# An antibody Fv against a Demequina DUF2218 protein

Our starting design is an antibody Fv, a heavy and a light variable domain, and the modelling cannot say with confidence how it sits on its target, a DUF2218 domain-containing protein from Demequina. Every structure and outcome here comes from computation, not from experiment.

Starting design: VH: QVQLVQSGAEVKKPGASVKVSCKASGYTITSHNIHWVRQAPGQGLEWMGYIYRVNGLMKYHQNFKDRVTMTRDTSISTAYMELSRLRSDDTAVYYCARRSDENLGANALAYWGQGTTVTVSS VL: DIVMSQSPSSLSASVGDRVTITCKSSQSLLFSFLDRNYLAWYQQKPGKSPKLLIYWASTLESGVPDRFSGSGSGTDFTLTISSLQPEDFATYYCQQSRWGITFGQGTKLEIK

Target: MTSTLTGRAATDRAARYAKQLCSHLGRKLDTAFDADTGIGTIVRGGSVATLTCTGTALEIAVTAPTQDDLLALMAVTQNHLERFGEKNELVCVWDDATFLDEYEALRAEMNARRAADRAARDAEQPTEG

Predicted complex (target, then binder):
Amino acid sequence: MTSTLTGRAATDRAARYAKQLCSHLGRKLDTAFDADTGIGTIVRGGSVATLTCTGTALEIAVTAPTQDDLLALMAVTQNHLERFGEKNELVCVWDDATFLDEYEALRAEMNARRAADRAARDAEQPTEG
Amino acid sequence: QVQLVQSGAEVKKPGASVKVSCKASGYTITSHNIHWVRQAPGQGLEWMGYIYRVNGLMKYHQNFKDRVTMTRDTSISTAYMELSRLRSDDTAVYYCARRSDENLGANALAYWGQGTTVTVSS
Amino acid sequence: DIVMSQSPSSLSASVGDRVTITCKSSQSLLFSFLDRNYLAWYQQKPGKSPKLLIYWASTLESGVPDRFSGSGSGTDFTLTISSLQPEDFATYYCQQSRWGITFGQGTKLEIK
């Protein structure tokens, strides 16, 4: 059974972020970005995130065969996108509440694990200065 | 300190509507979803739904389809649950609740309002 | 909808007893991407709001006495109170949050 969820991140830099996202994730996943059409894709197993650039937003559609796969690709996409756009306070907003309660728990834990990993690396690495 | 303070008890007739308020303090109301849970006398807890923190979309249990509306007014840090076409079996204590983000994404309800008793009787 | 079944529905026990309450889910609560069980336990006393005791099946909420413990994974979960205190007589609920939110029907723990 296939589920689709849509969202967007407001920005006038949509093509830049979409290209960066596809380039970064392309090291592990099947990705493509077409600069002429402003359309990107990120494929993870049976799941697909489609990125559509407009003058005011990066639009995102995620389609997946299961709820777990949907939430996973949404989180990977949003976390990387918001990290790339942190300086500009980029925020991804989703259009449907169907899975968002479960999704936000997933994202919060992913973020906490990443913060813990950074803290562990900082404690082990000598600092200059 | 996070606090959820609810409106007072209500007595309603069948067919009426009730709107329960939940005033949030100690945090920014848009930073967390607000859940609504009810409990009929002598019965267990029944999840009703939540309002999504970012844009006010709602999800509700199908038992309340077409009867429940969840809203909020961010200018006064207050969430609302309205239940229409009341029946006698809607007599319950109604709670608002919020999960803790301090539990590393646990989807568990750590903060609860004091409850609002709604009595539906002819 | 997920069915959450608690056992027993009620029990009587004395101060100092070890008490075990079980909770079974009709579907797995393990979110494999994060290796977490989305199962929580609550305590509720008459006239009061529920109090969160345990989340992620086995993690104690801050301020909860360590005589409470949770265990289990997947579909079968257990709440244990190692030595009952007078303030532990209450109704206990399990709650899943993997597939929406569903509470078990509750277990009433009464003084013998």

Residues are numbered sequentially along each chain, not by an antibody scheme. Each candidate makes one substitution in the parent, the best design so far, and is judged against it.

## Heavy CDR-H3

Problem: For binding to the target, is heavy R99A an upgrade or a downgrade?

Solution: A predicted downgrade. Alanine removes a long, positively charged side chain from the start of the loop. Neither design can be placed reliably, so we cannot point to a lost contact. Arginine stays.

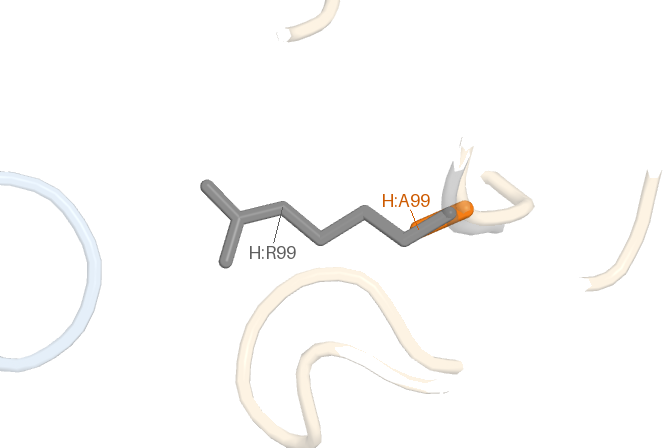
Heavy R99A, with the old binder laid onto the new pose, the old side chain gray and the new orange; target residues, blue in close-ups, are too distant to appear. The close-ups each come from a single predicted structure, whose polar contacts are dashed; only those that persist from model to model count as bonds in the text.

Problem: Should we prioritize heavy G105Y when choosing which binders to make?

Solution: No, predicted binding falls. A bulky ring replaces a flexible glycine in mid-loop, but with both placements uncertain, contacts offer no explanation.

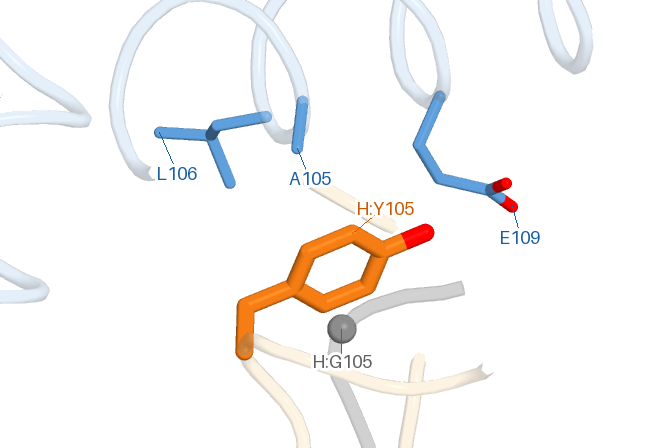
Heavy G105Y with target A105, L106 and E109, the old binder laid onto the new pose.

Problem: Does heavy G105I retain less affinity than the parent?

Solution: Yes, it is predicted to retain less, and its placement is again unsettled. Since both a ring and a branched side chain fare worse, the loop may need glycine's small size or backbone freedom. Glycine stays.

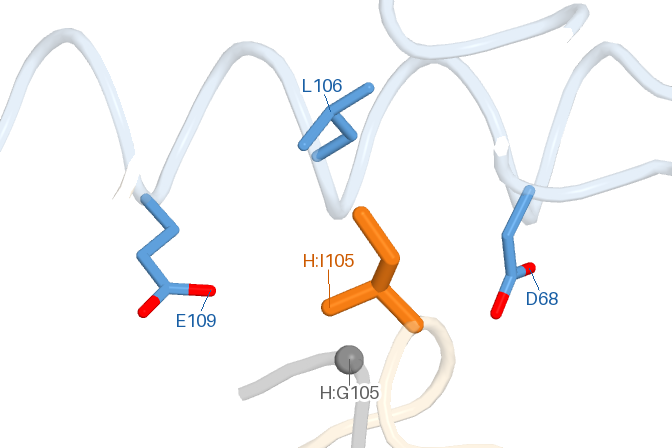
Heavy G105I with target D68, L106 and E109, the old binder laid onto the new pose.

## Light CDR-L1 and heavy CDR-H2

Problem: Does light F31N compromise recognition of the target?

Solution: Yes, modelled recognition suffers. CDR-L1 trades a hydrophobic ring for a small polar amide, though neither complex is certain enough to show what that costs at the interface. We keep phenylalanine.

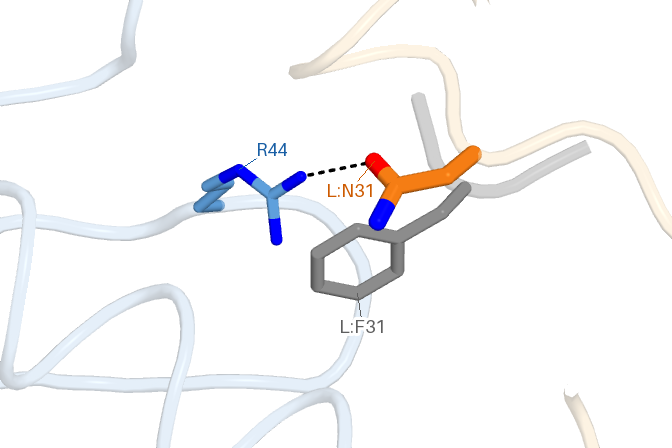
Light F31N with target R44, the old binder laid onto the new pose.

Problem: If we swap in heavy L57N, does the binder hold on any differently?

Solution: Yes, its predicted hold weakens. Asparagine is close to leucine in size, so hydrophobicity may matter at this CDR-H2 position, but we have no trustworthy contacts to check. The starting design remains the parent.

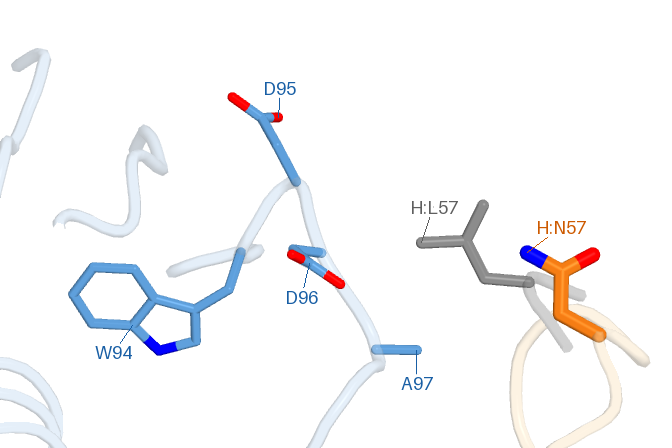
Heavy L57N with target W94, D95, D96 and A97.

## Light CDR-L3 and heavy CDR-H2

Problem: Is light W99R an upgrade or a downgrade?

Solution: A predicted upgrade, and it becomes the parent. With tryptophan the binder has no dependable placement. With arginine it has one, in which this CDR-L3 side chain lies against target Q67 and forms a salt bridge with target D68. A flexible, positive side chain plausibly suits this acidic spot better than a rigid, neutral ring.

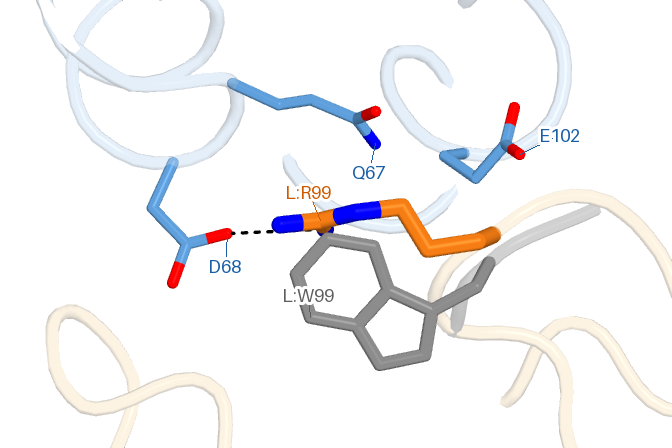
Light W99R with target Q67, D68 and E102.

Problem: Does heavy Y52D deserve priority among binders to make?

Solution: No, predicted binding falls sharply. The parent's CDR-H2 tyrosine rests against target L100 and E104 and hydrogen-bonds to the latter, whereas the candidate cannot be placed confidently. Aspartate lacks the ring and probably brings a repelling charge toward that glutamate.

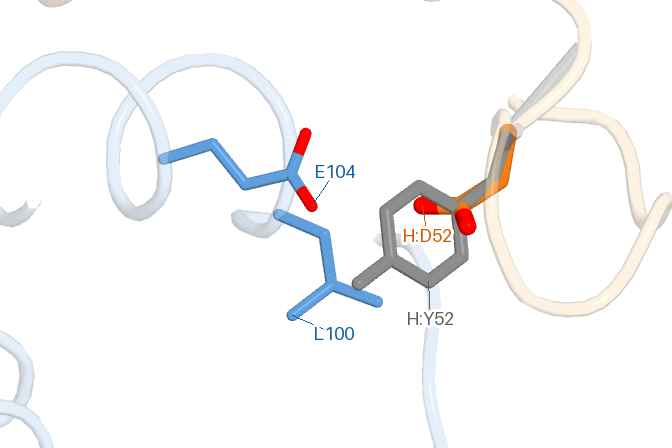
Heavy Y52D laid onto the parent's pose, with target L100 and E104.

Problem: Does heavy Y52R retain less affinity than the parent?

Solution: Yes, far less by prediction, and the placement again becomes uncertain. You might expect arginine to pair with target E104, yet neither charge can replace tyrosine. The likely requirement is a flat ring for packing together with a hydroxyl for bonding, so tyrosine stays.

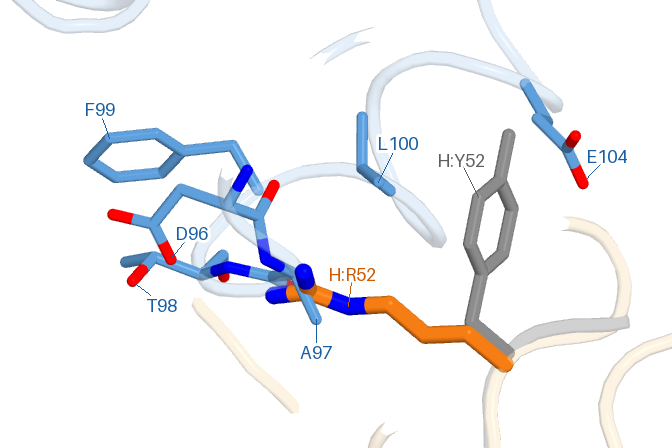
Heavy Y52R laid onto the parent's pose, with target D96 through L100 and E104.

Problem: Does light S97N compromise recognition?

Solution: No, computed recognition improves, and we carry the substitution forward. Serine and asparagine both merely graze target E102, so direct contacts do not explain the gain. An effect on the shape of CDR-L3 is one possibility.

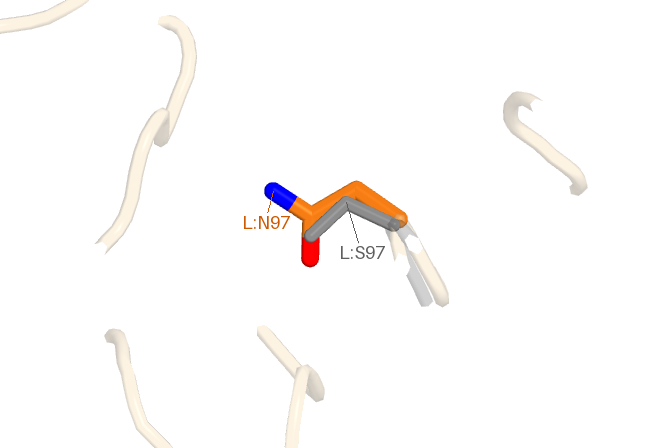
Light S97N, with no target residue near enough to be drawn.

Problem: With light R98M swapped in, does the binder's grip change?

Solution: Yes, the modelled grip is much weaker. Methionine preserves the backbone hydrogen bond to target Q67 but cannot keep the salt bridge with target D68. Light F33 also loses contact with target L106. Both side chains are long and flexible, which points to charge as the important difference. Arginine stays.

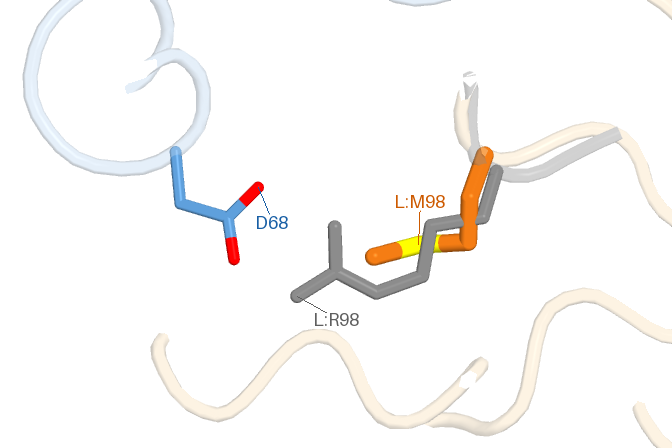
Light R98M with target D68.

Problem: Would you call heavy Y50E an upgrade or a downgrade?

Solution: A large predicted downgrade. This CDR-H2 tyrosine hydrogen-bonds to the target backbone at A97, L100 and D101 and presses against D101. With glutamate, no reliable placement remains. Losing those bonds while adding negative charge beside an aspartate is the probable cause.

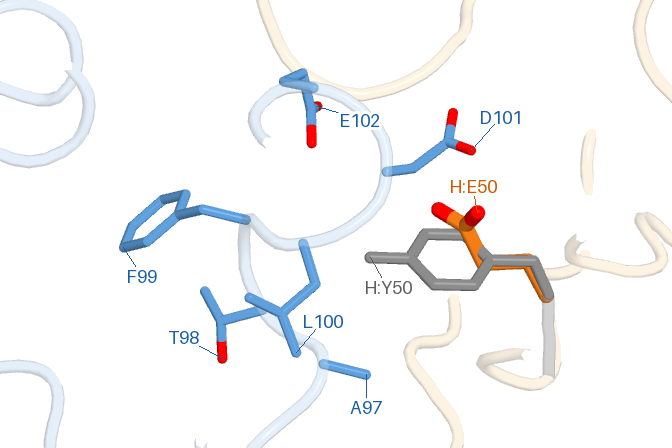
Heavy Y50E laid onto the parent's pose, with target A97 through E102.

Problem: Should we prioritize heavy K59L?

Solution: No, expected binding drops, and the parent stands. Lysine lies along target T98, hydrogen-bonds to its backbone and forms a salt bridge with target E102. Leucine offers only packing against target A97 and T98.

The surroundings shift too. Heavy R99 gains a salt bridge with target D101 and a hydrogen bond to its backbone, and light R98 pairs with target E102. Meanwhile heavy N107 leaves target A105, and light G100 loses its backbone bond to target E102. The gains apparently fail to cover the losses.

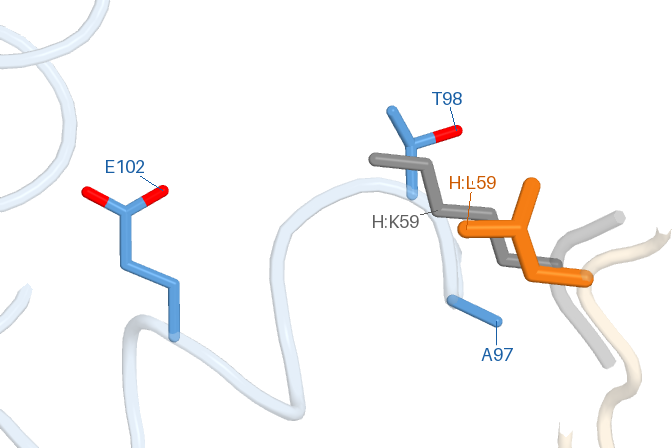
Heavy K59L with target A97, T98 and E102.

## Light CDR-L1 and the target helices

Problem: Does light F33E keep less affinity than the parent?

Solution: Yes, its computed affinity is lower. Phenylalanine nestles against a hydrophobic patch of target A72, L106 and M110. Glutamate gives this up for a salt bridge with target R44, while light R36 gains packing against target E109 and light R99 a hydrogen bond to target Q67. These additions seem to be worth less than the ring's packing.

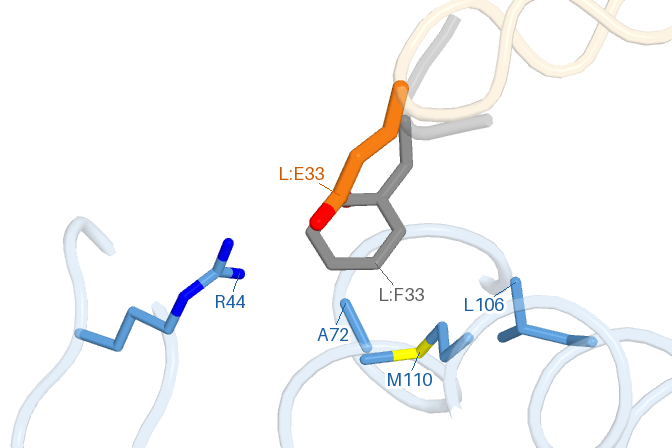
Light F33E with target R44, A72, L106 and M110.

Problem: Does light F33Y compromise recognition?

Solution: No, predicted recognition is about the same, so the parent is unchanged. Tyrosine keeps contact with target A72, leaves L106 and M110, and both touches and hydrogen-bonds to target D69. Light L34 now meets target M110 and light R99 bonds to target Q67, but heavy K59 loses its salt bridge with target E102. The position appears to accept either ring.

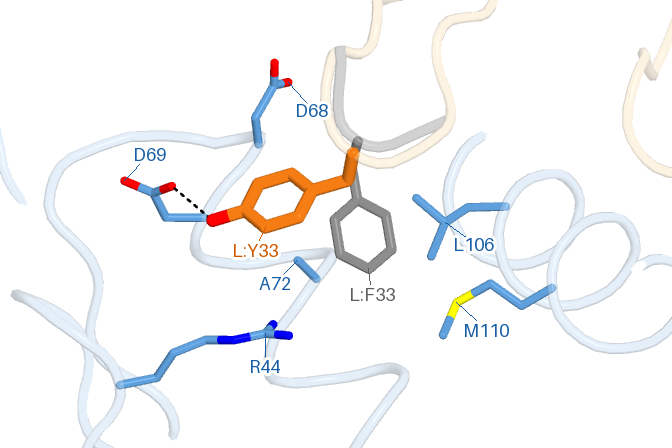
Light F33Y with target R44, D68, D69, A72, L106 and M110.

Problem: If we swap in light R36Q, is the hold any different?

Solution: Yes, it is predicted to be far weaker. Arginine forms a salt bridge with target E109, although it also sits near the like charge of target R113. Glutamine loses the bridge and only brushes that target arginine. The attraction presumably outweighs the repulsion, and we keep light R36.

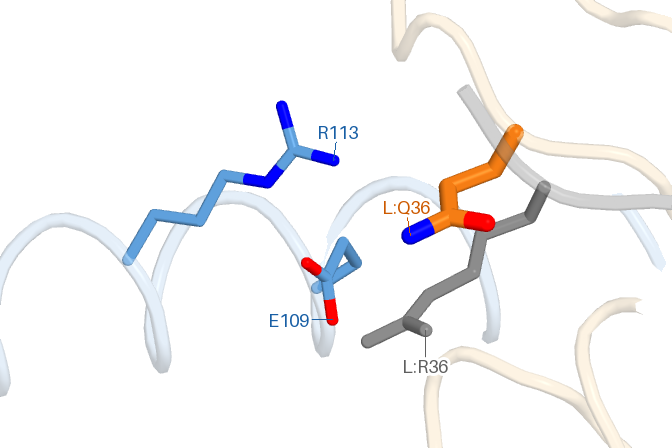
Light R36Q with target E109 and R113.

## Across the interface, from CDR-H2 to CDR-L1

Problem: Is heavy M58T an upgrade or a downgrade?

Solution: A predicted upgrade, and our new parent. Both methionine and threonine make only glancing contact with target A97, and the gains appear elsewhere. Heavy R53 settles against target E104, heavy R99 forms a salt bridge with that same glutamate, and heavy N107 hydrogen-bonds to the backbone of target D101. The shorter, branched threonine may adjust how the heavy loops sit.

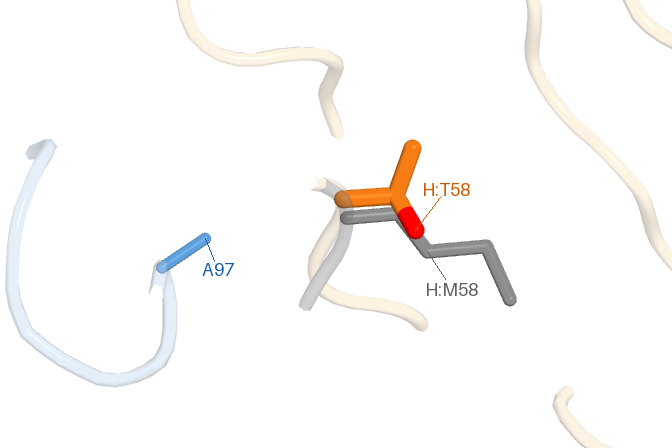
Heavy M58T with target A97.

Problem: Should light F33P be a priority to make?

Solution: No, modelled binding falls steeply. In the current parent, phenylalanine lies against target D68, D69 and A72, whereas proline scarcely reaches target R113. Light W56 also loses its packing against target E109, and light R99 its hydrogen bond to target Q67. Proline removes the aromatic surface and may distort the loop as well.

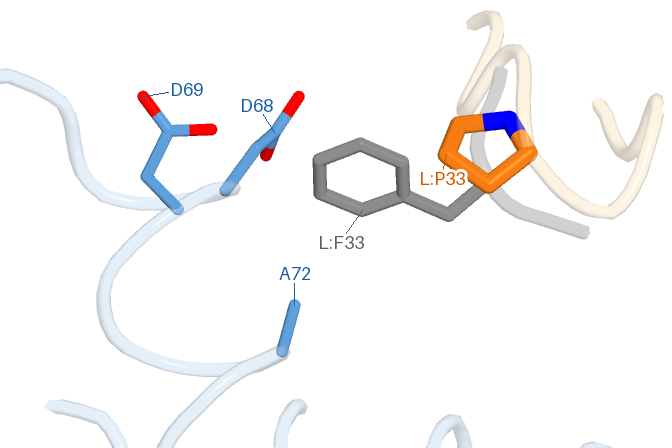
Light F33P with target D68, D69 and A72.

## The whole interface

The best design carries light W99R, light S97N and heavy M58T. It ranks far above the start in predicted binding, and its interface is modelled with confidence.

Final design: VH: QVQLVQSGAEVKKPGASVKVSCKASGYTITSHNIHWVRQAPGQGLEWMGYIYRVNGLTKYHQNFKDRVTMTRDTSISTAYMELSRLRSDDTAVYYCARRSDENLGANALAYWGQGTTVTVSS VL: DIVMSQSPSSLSASVGDRVTITCKSSQSLLFSFLDRNYLAWYQQKPGKSPKLLIYWASTLESGVPDRFSGSGSGTDFTLTISSLQPEDFATYYCQQNRRGITFGQGTKLEIK

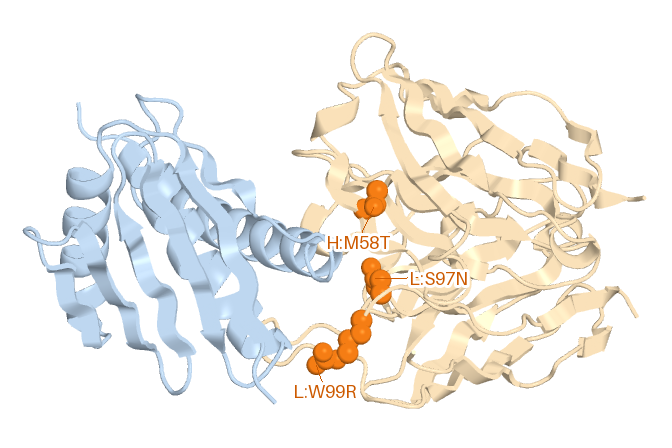
The final complex, with the target pale blue, the binder pale orange and side chains that differ from the start as orange spheres.

What does this target want? The predictions favor positive side chains facing its acidic surface: light R98 and R99 at target D68, light R36 at target E109, heavy K59 at target E102, and heavy R53 and R99 at target E104. Heavy N33, H35 and N107 add hydrogen bonds to target D101, though these three, like heavy R53, are untested by substitution.

Among those charges, the predictions favor tyrosines at heavy 50 and 52 that both pack and hydrogen-bond, phenylalanine at light 31 against target D68 and L106, phenylalanine or tyrosine at light 33, and leucine at heavy 57 against target D95 and D96. Away from the main contacts, they prefer asparagine at light 97, threonine at heavy 58 and, on less certain structural grounds, glycine at heavy 105.

They disfavor neutralizing the salt-bridging residues, or trading the contacting rings for charged residues, a small amide or proline. Even on this acidic surface, arginine is predicted to be a poor replacement for the well-seated tyrosine at heavy 52.